# Nanobody mutations against a Fido domain-containing protein

This site on an Actinomycetes Fido domain-containing protein posed a mixed chemical problem. Nonpolar and aromatic side chains on its helices lay beside charged groups and exposed loop backbone, so a binder had to cover greasy surface without stranding polar atoms away from water.

Target sequence: MSRRLTAGLVAEYNRVLCADTGENHALLDPAGLDAALERPWSGYGDFEAFPTIFDKAAALLHAMAARQVFENGNKRTAWASAVAFLDFNGIDLGYVPTVHANMFVRAVGLDHSLEIADVAEWFEVTYELGRPEPS

Starting nanobody (VHH): QVQLVESGGALVQPGGSLRLSCAASGFTAGSYVVRWYRQAPGKEREWVAGILSLGTDTSYEDSVEGRFTISRDDARNTVYLQMNSLKPEDTAVYYCAAINILPPGGLRNYWGQGTQVTVSS

Backbone model:
């Protein structure tokens, strides 16, 4: 059973991220945040639109990265939330260089050419690679 | 620098209890997600339990749920794994691991050295 993040936790991630950079923390769209957090469990009856944990993480990242739910830090919060979701469900992506993470999240939020399936594949390949920490 | 030190591993009889500790240093409290993994001889490392940063939500692998409890003492910068009703199949080296999801950027894991838990008659 996949474990969920709460809106309160995600808002706290944004607050800490914004405090770190001196940006204002404000939740502009509470309903949009709730919708993004529910997106991974979309479906009807027994059907799940996002059946795997990687599909769910991708749906979450995609929903949050393109939205202006917070005044600042939406992409950074989206990344932190997706990673926390994976980790809370037992998935360790391994080492991801900062440049790679930033480029990926920017592409998800700004370039609509990335489908949720592409995002899920990126997570899955990253997990399978299991890149070790640099010495 | 971030360092994690596990302690508390021991030899214990089936049905017994044990508490593992993971003492962390070199990072800001609340910025790391901490989890426990274990690795039995000849097997792949498997996730056991996790506790979210900034929150109190916990999660467990199915075979340990109801028997193991993860908890955090932020004042001591320490995470615990209370293991009850131990079984021989819980025998493994237990590792704590931390990942910083704040501040933003890439991902970097920090691992402890491991502590041996042996459940045997």

Every structure and binding outcome here was predicted from a modeled interface, not measured. Each step mutated the template, meaning the best design up to that point.

## Step 1: N109→S

For binding to the target, N109→S was predicted to be harmful. In CDR3, the asparagine had hydrogen-bonded to target D92 and, through its backbone, to target E133. Serine may have been too short to reach D92, but the variant could not be placed reliably and was dropped.

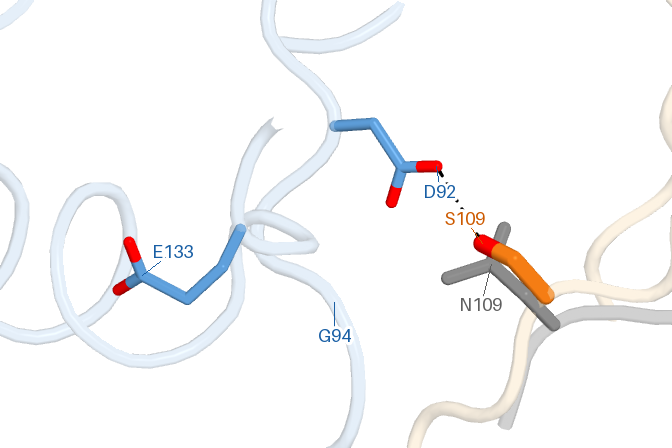
N109→S near target D92, G94 and E133, with the old side chain gray, the new one orange and target residues blue. Only one of the repeated predictions is pictured each time, with dashes for its possible hydrogen bonds; some don't hold up in repeat predictions, and the text doesn't count them.

## Step 2: L102→F

Relative to the template, L102→F was expected to bind far worse. This CDR3 leucine had rested against Y13, V16 and L17 on a target helix. A rigid aromatic ring perhaps fitted poorly there, though no trustworthy pose confirmed it. Leucine stayed.

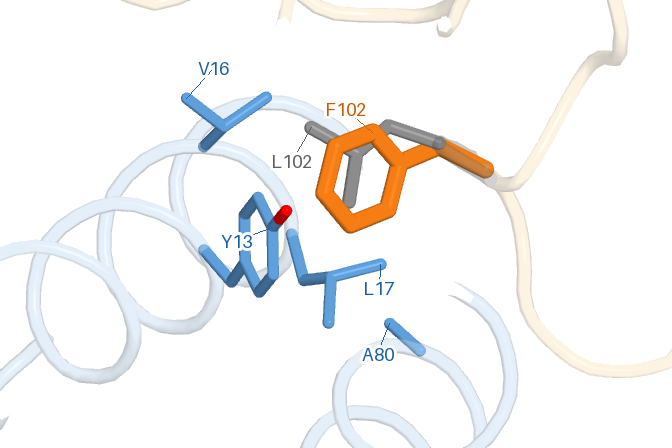
L102→F with target Y13, V16, L17 and A80.

## Step 3: I101→V, G106→H and N109→K

Together, I101→V, G106→H and N109→K were a large computed regression and were rejected. In CDR3, isoleucine had contacted target Y13, V83 and A84, the glycine backbone had bonded to target T98, and asparagine to target D92. The new binding geometry was uncertain, and no single mutation could be blamed.

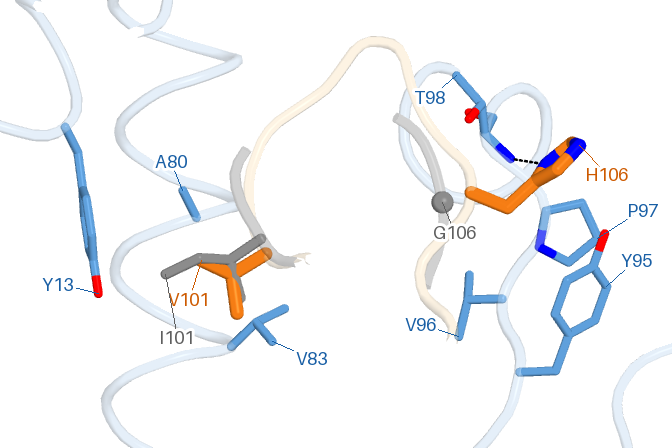
I101→V and G106→H with target Y13, V83, V96 and T98.

## Step 4: S53→T

S53→T was modeled as roughly affinity-neutral. The CDR2 serine had only grazed target L9 and Y13, and threonine made no lasting contact, so its extra methyl apparently found nothing to cover. The template kept serine.

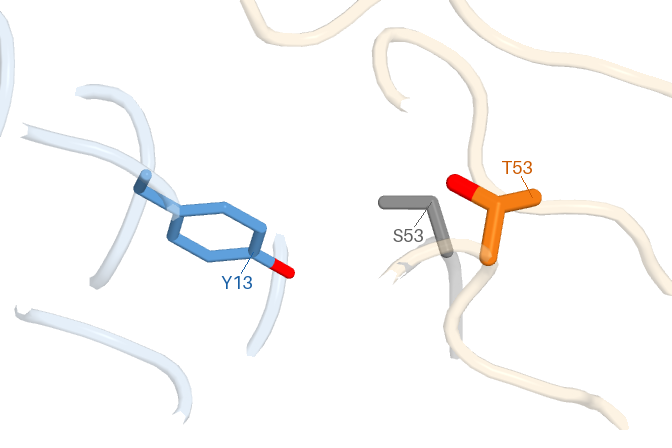
S53→T beside target Y13.

## Step 5: D57→V, P103→K and G105→S

Introducing D57→V, P103→K and G105→S brought a steep decline in predicted binding. The CDR2 aspartate had lain against target F88. In CDR3, proline had brushed target L17 and D20, and the glycine backbone had bonded to target W79. Replacing proline and glycine could have reshaped that loop, but without a dependable pose this remained conjecture. None was kept.

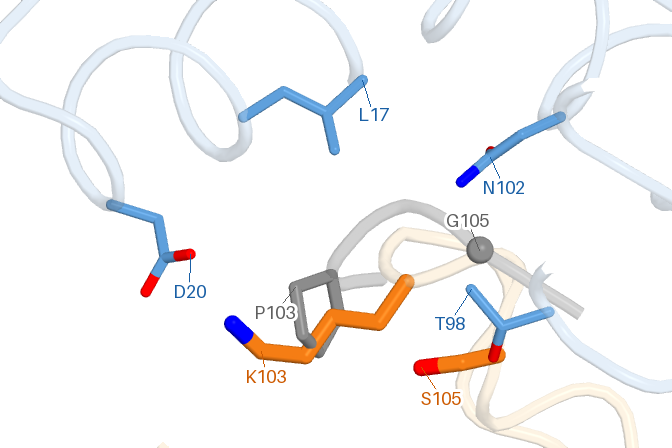
G105→S and P103→K laid onto the earlier design's pose, with target L17, D20, T98 and N102.

## Step 6: I99→K

In short, the prediction for I99→K was far better. Isoleucine at this CDR3 position had scarcely reached target V83 and D87, whereas lysine formed salt bridges with target D87 and D92. Binder R35 already engaged those carboxylates, and a long, flexible cation probably balanced their charge more fully. This variant became the template.

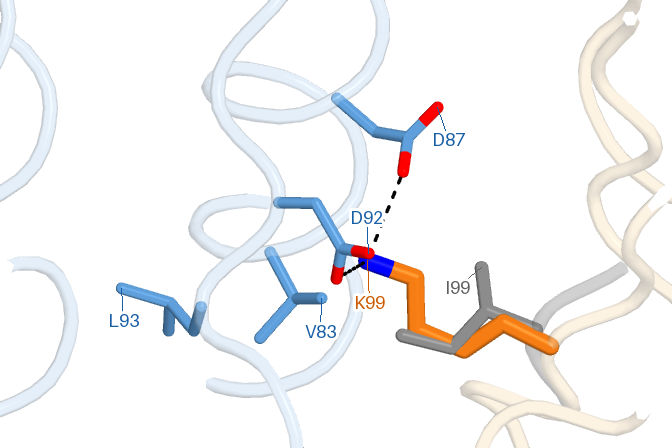
I99→K with target V83, D87, D92 and L93.

## Step 7: K99→A

K99→A was very harmful to modeled binding. Alanine gave up the salt bridges to target D87 and D92 and held no contact of its own. Among nearby changes, binder L107 lost target W79, while binder R108 gained target Y95 but lost its bond to target P134. Lysine stayed.

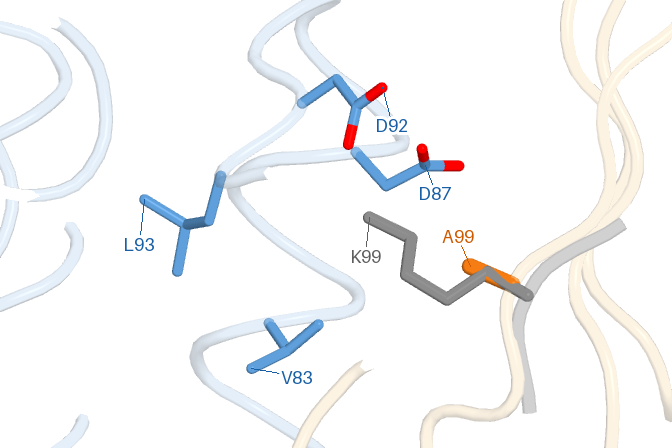
K99→A with target V83, D87, D92 and L93.

## Step 8: K99→S

Compared with the template, K99→S was predicted to bind far worse. The salt bridges vanished and the pose shifted, costing binder S59, G106 and L107 their respective contacts with target R3, T98 and W79. A small polar group did not substitute, suggesting that charge and reach mattered. The template kept lysine.

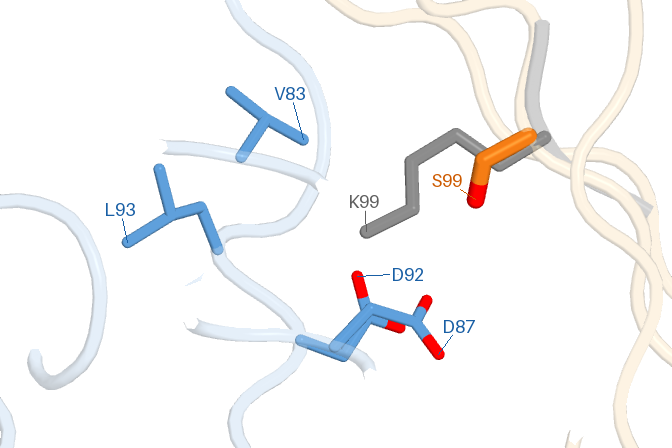
K99→S with target V83, D87, D92 and L93.

## Step 9: R35→I, D57→Y and G105→I

R35→I, D57→Y and G105→I amounted to a large predicted regression and were discarded. They removed the CDR1 cation paired with target D87 and D92, enlarged the residue against target F88, and added bulk where glycine's backbone had bonded to target W79 and N102. Any of these could have hurt, and no reliable pose emerged.

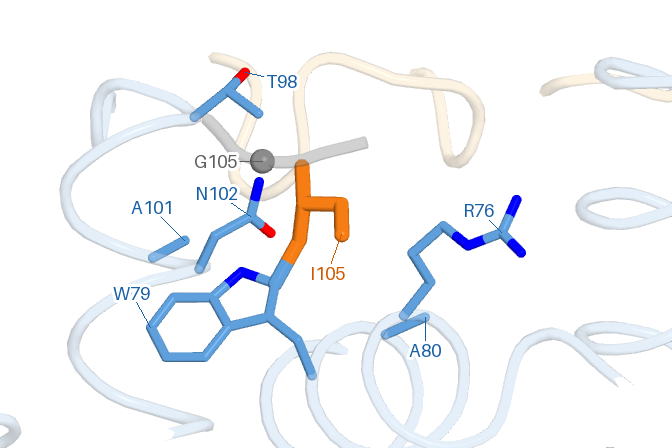
G105→I with target R76, W79, T98 and N102.

## Step 10: D57→L

D57→L was computed to be affinity-reducing. Leucine retained aspartate's contact with target F88 and added target L5 and T6, so the contacts did not explain the loss. Touching more surface was not enough, and aspartate remained.

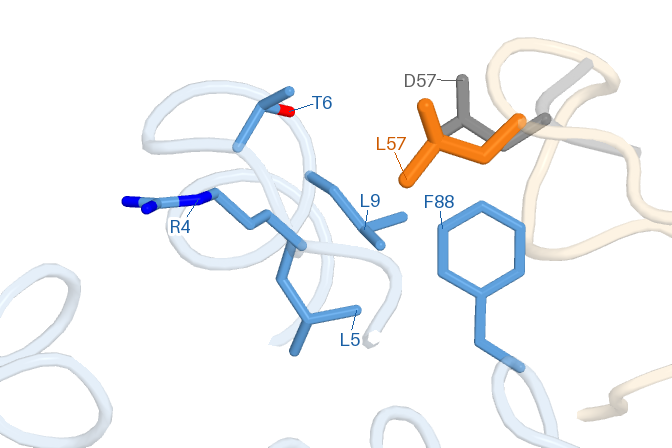
D57→L with target L5, T6, L9 and F88.

## Step 11: S59→Y

Introducing S59→Y produced essentially no shift in predicted binding. The CDR2 tyrosine still met target R3 and F88, but hydrogen-bonded to the target backbone at D87 instead of F88. Binder P103 gained contact with target L17 and R76, while binder Y60 and G105 lost their backbone bonds to target R3 and W79, respectively. Gains and losses may have canceled, and the template was unchanged.

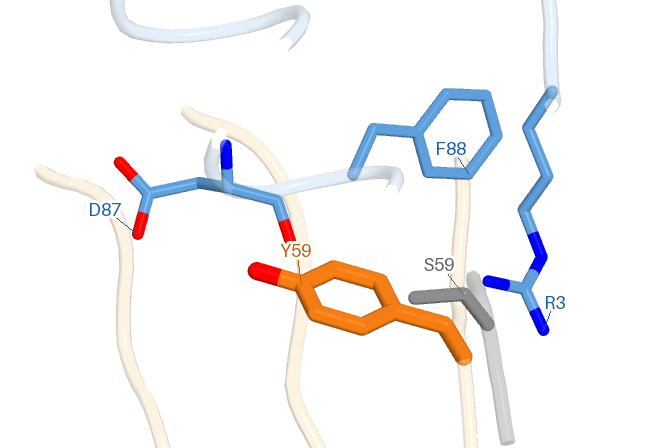
S59→Y with target R3, D87 and F88.

## Step 12: S53→Y, L54→F and S59→A

The modeled verdict on S53→Y, L54→F and S59→A was far worse. Within CDR2, tyrosine found no stable partner, and phenylalanine covered target E12, Y13 and V16 as leucine had. Alanine stayed against target R3 and F88 but lacked serine's bond to the F88 backbone. That loss or the aromatic bulk might have been responsible, and the set was dropped.

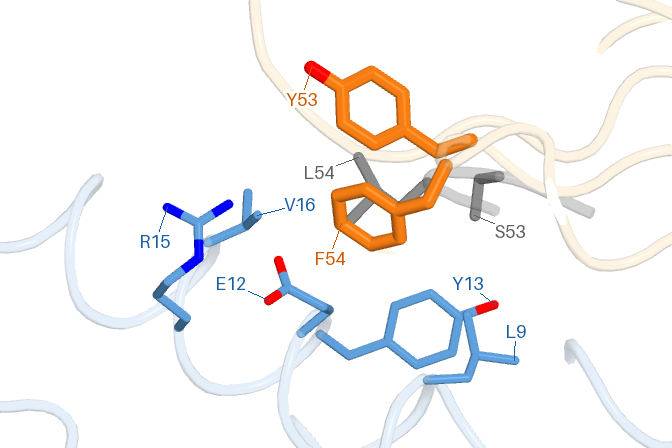
L54→F and S53→Y with target L9, E12, Y13 and V16.

## Step 13: I101→V, L107→W and N109→H

For predicted binding, I101→V, L107→W and N109→H were severely harmful. The CDR3 leucine had nestled among target W79, V83, L93 and V96, pairing its backbone with that of V96. Tryptophan may have overfilled this space, but the other mutations also altered residues touching target Y13 and D92. With no credible pose, the cause stayed open and the template stood.

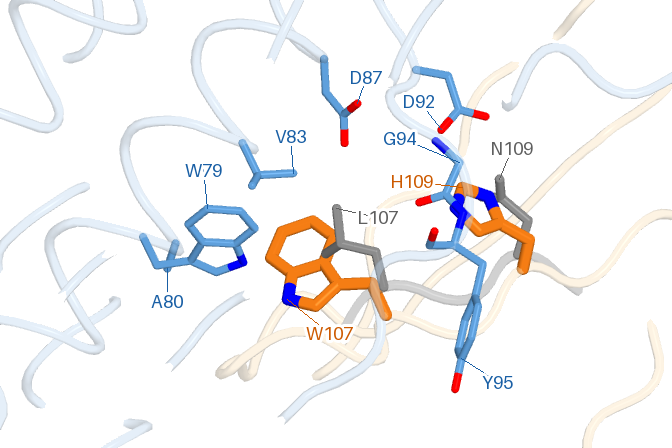
L107→W and N109→H with target W79, V83, D87 and D92.

## Step 14: R35→K, L52→D and S59→F

Relative to the template, R35→K, L52→D and S59→F were expected to bind worse and were not adopted. Lysine preserved the salt bridges to target D87 and D92. Aspartate put a charge where leucine had met nonpolar target L9 and F88, and phenylalanine lacked serine's bond to the target F88 backbone. Either was a plausible cost, though neither was isolated.

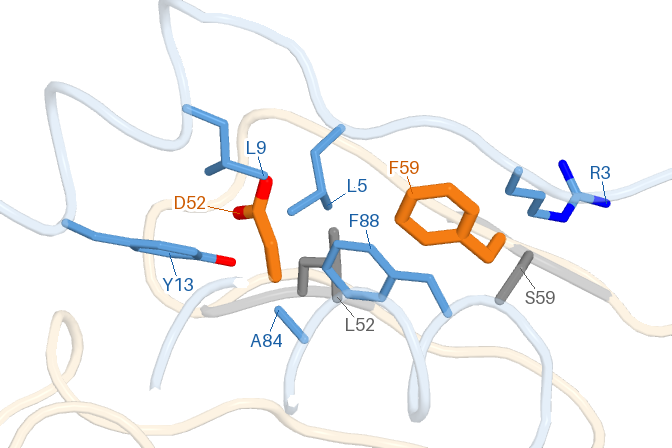
L52→D and S59→F with target R3, L9, A84 and F88.

## Step 15: S53→P

S53→P was a large computed improvement and entered the template. Where serine had merely skimmed the target helix, proline settled against target Y13. Binder framework residue Y37 gained a hydrogen bond to target D92, although binder L102 and N109 lost their packing against target L17 and E133, respectively. Proline's ring may have both suited the aromatic surface and stiffened CDR2 in a way threonine could not.

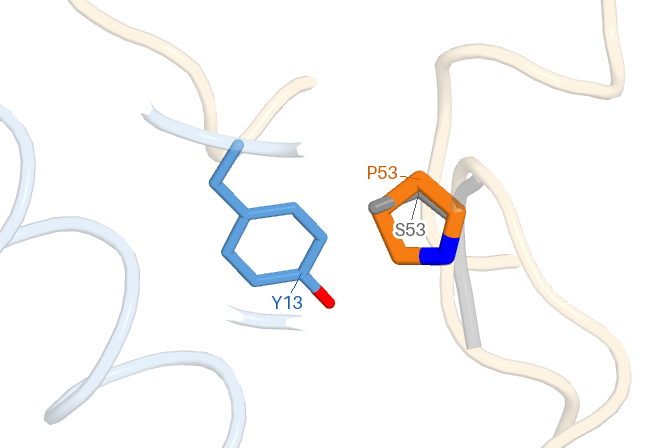
S53→P beside target Y13.

## Step 16: G30→R, P103→S and R108→Y

G30→R, P103→S and R108→Y were jointly predicted to be affinity-enhancing and were carried forward. Binder position 30, in CDR1, still had no steady partner, and position 103 still only brushed target L17. At position 108, tyrosine gave up arginine's salt bridge to target E133 but lay across target Y95, E133 and P134, hydrogen-bonding to the P134 backbone.

Binder L102 regained target V16 and L17, and binder N109 added a hydrogen bond to target E133, while binder Y37 lost its bond to target D92. The tyrosine showed the clearest local change, but the credit belonged to the set.

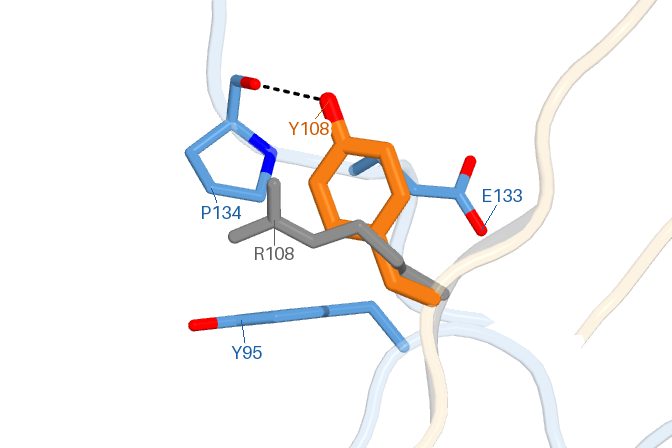
R108→Y with target Y95, E133 and P134.

## The resulting design

The best design carried G30→R, S53→P, I99→K, P103→S and R108→Y. Its interface was modeled with confidence, and it was predicted to bind far better than the start.

Final sequence: QVQLVESGGALVQPGGSLRLSCAASGFTARSYVVRWYRQAPGKEREWVAGILPLGTDTSYEDSVEGRFTISRDDARNTVYLQMNSLKPEDTAVYYCAAKNILSPGGLYNYWGQGTQVTVSS

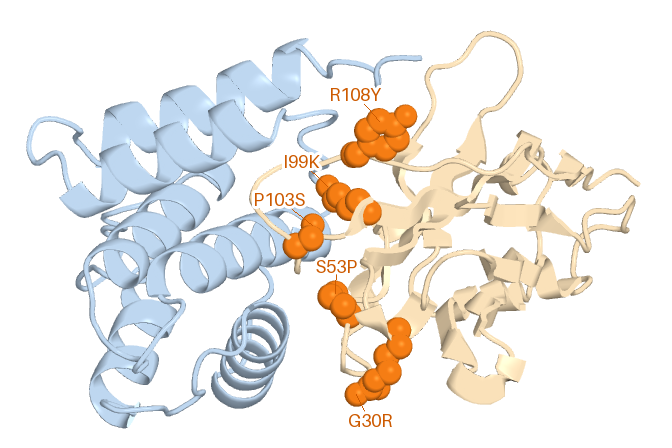
The whole final complex, with the target pale blue, the binder pale orange and side chains that differ from the start as orange spheres.

## What this target wanted from a binder

The predictions favored long cations at binder positions 35 and 99, facing target D87 and D92. Against the target's helices, they favored proline at binder position 53 amid aliphatic L52, L54, I101 and L102. Along the target's loops, the best design used leucine at 107, tyrosine at 108 and a hydrogen-bonding asparagine at 109. It also retained binder D57, S59 and the backbone-bonding G105 and G106.

The predictions disfavored small or nonpolar residues at binder position 99, phenylalanine at 102, serine at 109 and leucine at 57. Replacing those glycines, enlarging binder L107 or putting a charge at position 52 also looked risky, although that evidence came only from combined mutations.